# A helical minibinder against a PaaI family thioesterase

The target was a PaaI family thioesterase from Bacillaceae.

Target sequence: MGEPSKGNELLQVITEGKQPPNCDLTLQIEANYAQDGIARGVWKVDEKFINGIGVAMGGFVTSAADIMMAYAISSKLSIGQSFASIDLHTTFHRPVRLGDVQVEAKVDRIGKKTAYVLADLFQNDKKVASVVSSVMIL

Starting binder: GAEEELARQRRETEEDFAELLRAMERHFERLVAEIREEAGGGSEEAEEFIAALRRRHEEAVQFIIRFSERFIAEEEAAAAAQ

Nothing here was measured; all structures and binding effects are computational predictions.

## Around target R109 and the adjoining loop

The first variant, E19S+A23G, changed two residues on binder helix 1: E19 formed a salt bridge with target R109, and A23 rested against target R109 and Y116. Afterwards the binder was predicted to hold the target more loosely than the starting design did. S19 hydrogen-bonded to R109, while G23 only grazed target D108 and Y116. Lost charge pairing, lost packing or glycine's flexibility could each have been responsible.

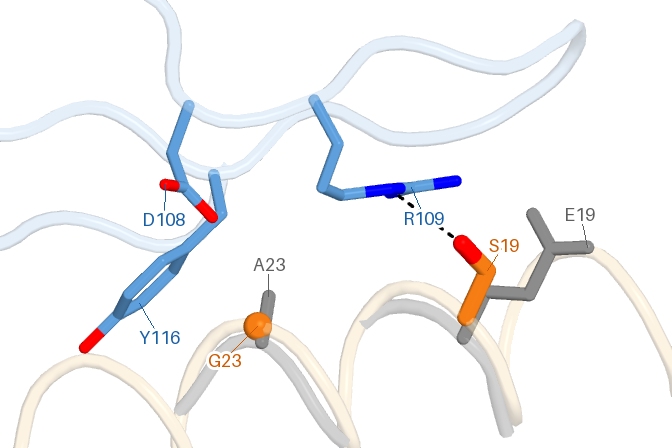
E19S+A23G, with old side chains gray, new ones orange, and target D108, R109 and Y116 blue. In every panel, a dashed line is a polar contact in that particular model; the discussion ignores those that don't recur across predictions.

In E25S+F71Y, E25 had no lasting target contact, while F71 on helix 2 lay against target K113 and M136. The pair was computed to be about neutral for binding and was dropped. Y71 kept M136 and hydrogen-bonded to K113, a gain perhaps offset when binder R26 lost its salt bridge to target D108.

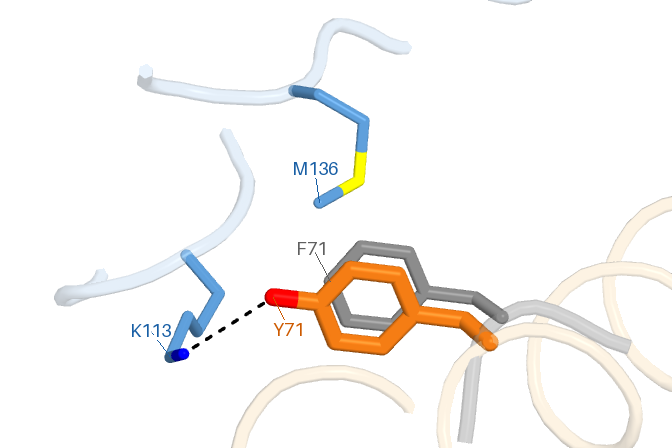
F71Y beside target K113 and M136.

L20I altered a helix 1 leucine seated on target strand residues T114, Y116 and S134. Next to the working design, this variant was predicted to bind far worse. I20 traded S134 for target A115, and binder D16 lost its salt bridge to target R109 and a hydrogen bond to T114. Branching near the backbone probably fitted poorly and unsettled the neighbouring polar contacts.

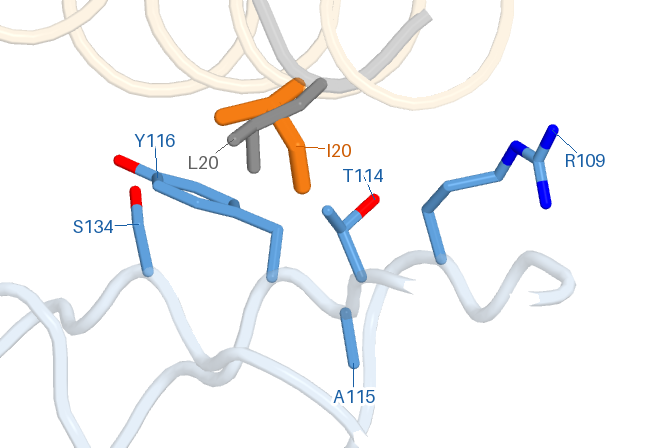
L20I among target R109, T114, A115, Y116 and S134.

A23P replaced the alanine lying against target R109 and Y116. Its affinity was estimated to be lower than the working design's. Proline kept both contacts, so the likelier cost was strain in the helix, where it cannot donate a backbone hydrogen bond.

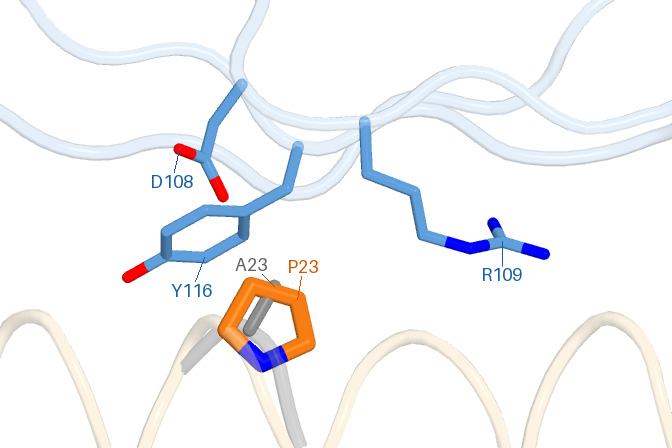
A23P beside target D108, R109 and Y116.

F63H+F71Y changed two helix 2 rings: F63 brushed target I86, and F71 leaned on target K113 and M136. The modelled interaction gained strength, and this became the working design. Y71 again hydrogen-bonded to K113, while H63 still only brushed I86. The earlier neutral result with Y71 hints that H63 mattered, but neither mutation was tested alone.

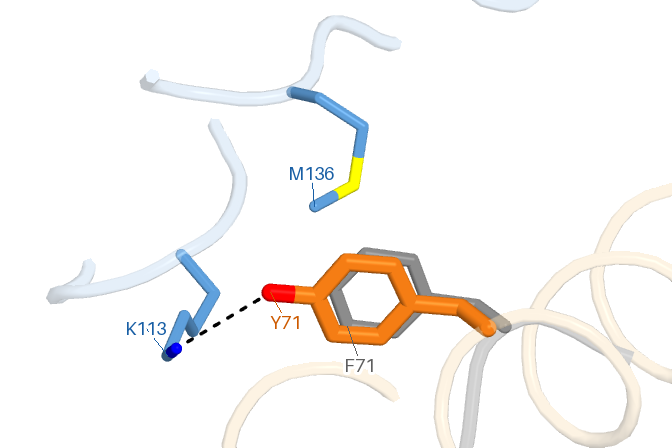
F71Y with target K113 and M136.

E19D+S68M shortened the glutamate paired with target R109 and replaced a helix 2 serine that had no steady partner. The binder was now predicted to grip more tightly than the working design, and both mutations were carried forward. D19 scarcely reached R109, M68 made no lasting contact, and binder T13 settled against target K113. These contacts do not readily explain the gain.

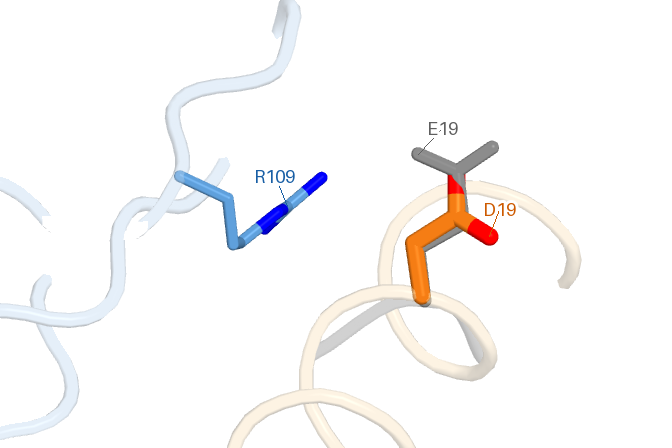
E19D beside target R109.

## Along the target's strands

L20D+E34Y replaced the leucine on target T114, Y116 and S134, together with the helix 1 glutamate salt-bridged to target K127. It was a large predicted loss for binding, and the binder could not be placed reliably. Burying a carboxylate in the leucine's place is a plausible cause, though losing the K127 pairing may have contributed.

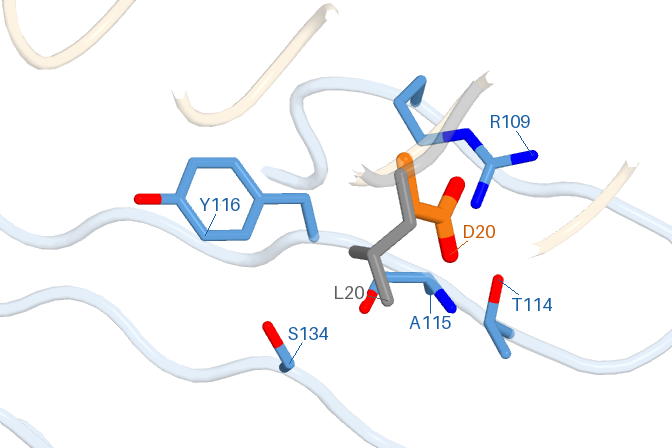
L20D laid onto the earlier design's pose, with target T114, Y116 and S134.

In D19E+E38D, D19 had been just within reach of target R109, and E38, late in helix 1, had paired with target R94. The variant was predicted to bind about as well as the working design and was not kept. E19 restored one salt bridge while D38 gave up the other, so the effects may have cancelled.

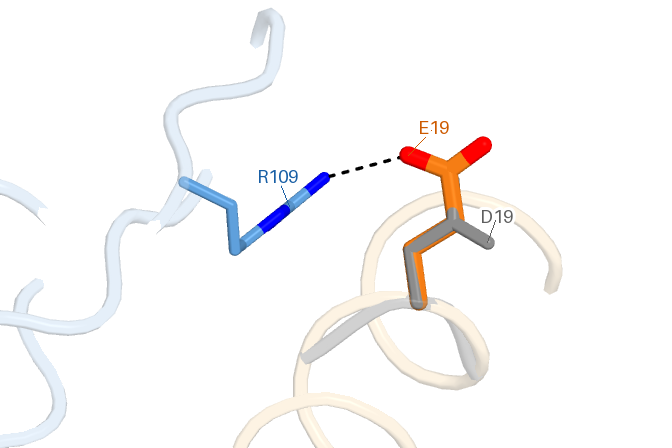
D19E beside target R109.

H27K+L31T changed a helix 1 histidine lying across target Y116, L118 and V132, and a leucine skimming target T91, H93 and S130. Estimated affinity stayed close to that of the working design, which was retained. K27 covered the same residues, presumably with its aliphatic stem, and T31 made no steady contact. The imidazole ring appeared dispensable.

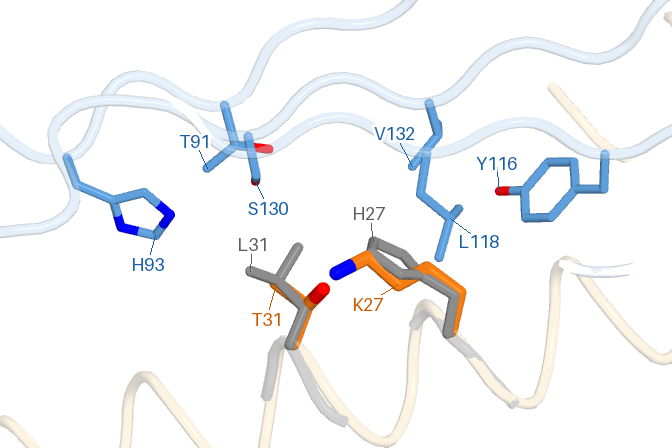
H27K+L31T with target T91, H93, Y116, L118, S130 and V132.

H27I changed only that histidine on target Y116, L118 and V132. The computed interaction gained strength over the working design, and I27 was adopted. It sat against target D108, Y116 and L118, leaving V132, while binder R30 lost its salt bridge to D108. A compact nonpolar side chain probably suited this largely hydrophobic patch well enough to outweigh those losses.

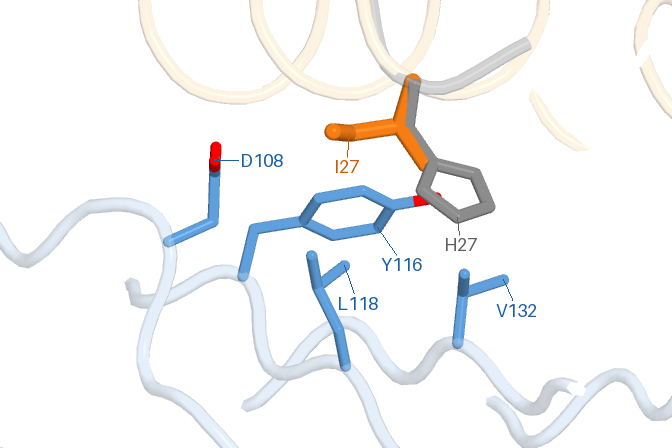
H27I among target D108, Y116, L118 and V132.

## The target's G111–K113 loop and the sheet beside it

D16S replaced a well-connected helix 1 aspartate. D16 paired with target R109, touched G111 and K113, and hydrogen-bonded to the T114 side chain and the backbone of K112, K113 and T114. After the mutation, the binder was predicted to hold on far more loosely than the working design. Serine kept hydrogen bonds to K113 and T114 but lost R109, G111 and K112, and binder Y71 no longer rested on K113. A short, neutral hydroxyl apparently could not engage the loop and the arginine together.

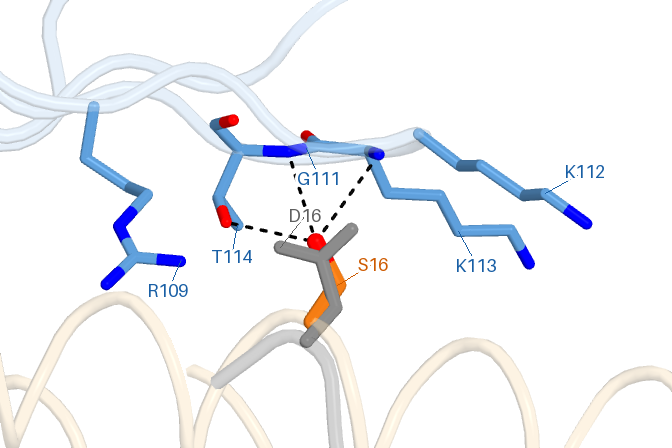
D16S with target R109, G111, K112, K113 and T114.

M24W+F67V enlarged the helix 1 methionine on target Y116 and shrank the helix 2 phenylalanine spanning target I86 and M136. Together they were a large computed loss for binding. W24 added target H89 and V132 and a hydrogen bond to S134, but V67 lost M136 and binder I64 came off I86. The indole may have displaced helix 2, or valine may have left a gap; the pair could not distinguish these.

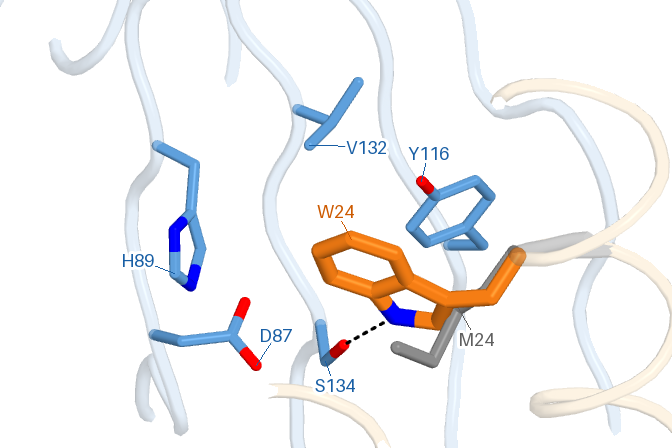
M24W among target D87, H89, Y116, V132 and S134.

M24E+R26E replaced the same methionine on target Y116, along with the arginine paired with target D108. Compared with the working design, predicted binding was far worse. E24 hydrogen-bonded to Y116, E26 had no steady partner, and binder I64 and F67 lost target I86 and M136, respectively. Partial burial of one acid and repulsion of the other by D108 were both plausible costs.

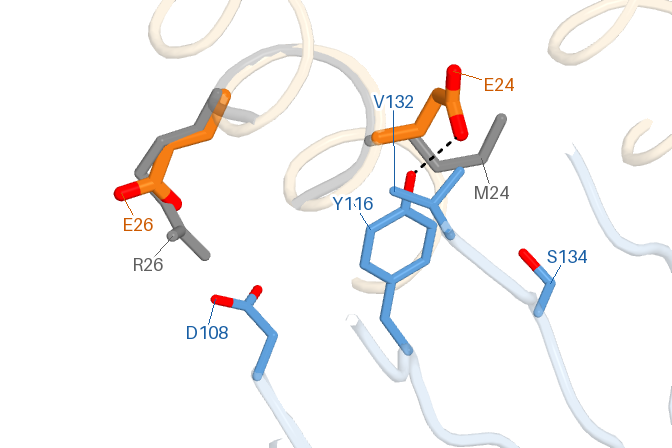
M24E+R26E with target D108, Y116, V132 and S134.

L20R put arginine where leucine had nestled against target T114, Y116 and S134. Affinity was estimated to be far below the working design's, and no dependable bound arrangement emerged. The site was probably too tight for a long, charged side chain, particularly with target R109 nearby.

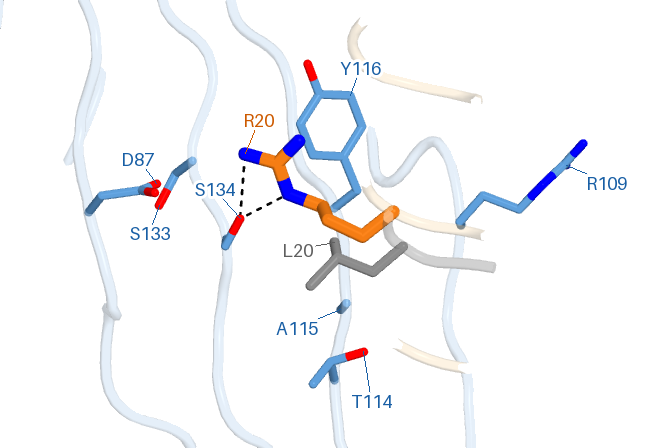
L20R with target D87, R109, T114, Y116 and S134.

L53V shortened a helix 2 leucine that touched target T91. The modelled interaction roughly kept its strength, and the working design stayed as it was. V53 no longer made steady contact, suggesting that this bit of packing contributed little.

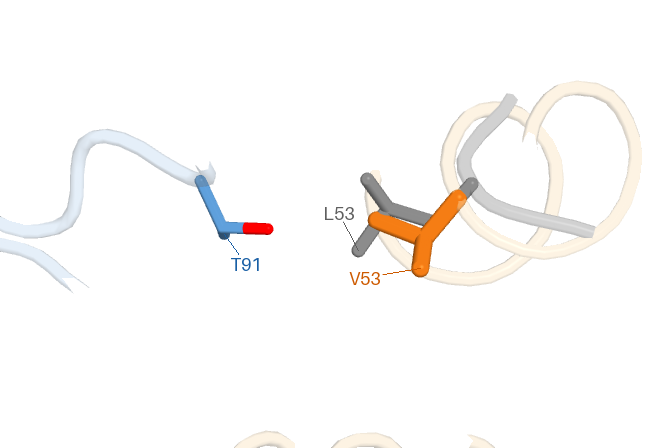
L53V beside target T91.

D19A+L20R removed the aspartate that grazed target R109 and again replaced the leucine on target T114, Y116 and S134. The binder was expected to hold on far more loosely than the working design, and it could not be positioned with confidence. Since L20R alone had behaved similarly, the arginine was probably sufficient to explain this.

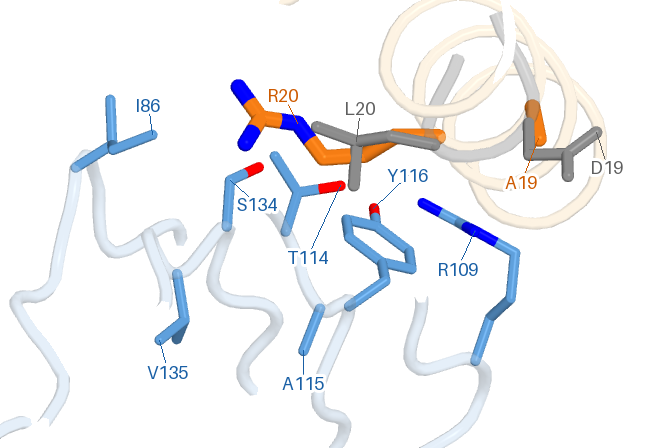
D19A+L20R with target I86, R109, T114, Y116 and S134.

## The whole interface

The best design carried E19D+H27I+F63H+S68M+F71Y. It was predicted to bind far better than the start, with a confidently modelled interface.

Final binder: GAEEELARQRRETEEDFADLLRAMERIFERLVAEIREEAGGGSEEAEEFIAALRRRHEEAVQHIIRFMERYIAEEEAAAAAQ

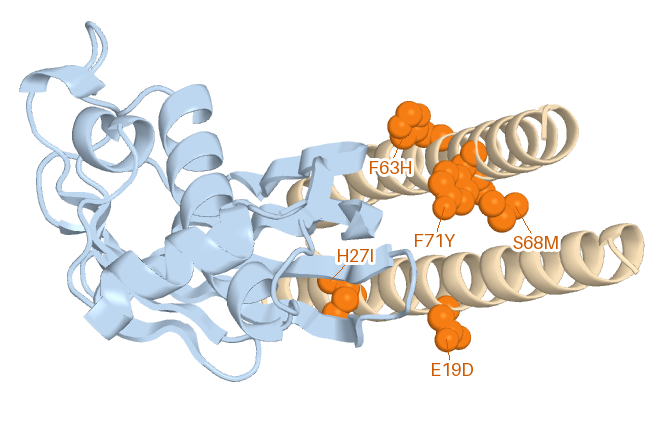
The final complex, with the target pale blue, the binder pale orange, and side chains that differ from the start as orange spheres.

The predictions favor a binder anchored by D16 and L20 on helix 1. Position 16 wants a carboxylate that joins target R109 to the backbone of K112 through T114. Position 20 wants leucine's shape as well as its hydrophobicity, since even isoleucine fared badly. Around target Y116, they favor alanine at binder position 23 and a compact hydrophobe such as isoleucine at 27. Binder M24 and R26, the latter paired with target D108, seem worth keeping, although each was changed only alongside another mutation.

On helix 2, the favored arrangement has I64, F67 and Y71 covering target I86, M136 and K113. Binder D19, H63, M68 and Y71 arrived in pairs, so their individual worth is unresolved, while positions 31 and 53 appear tolerant of smaller side chains. The predictions argue against charge or beta-branching at 20, serine at 16 and helix breakers at 23, and, less certainly, against bulk or acid at 24, acid at 26 and a small residue at 67.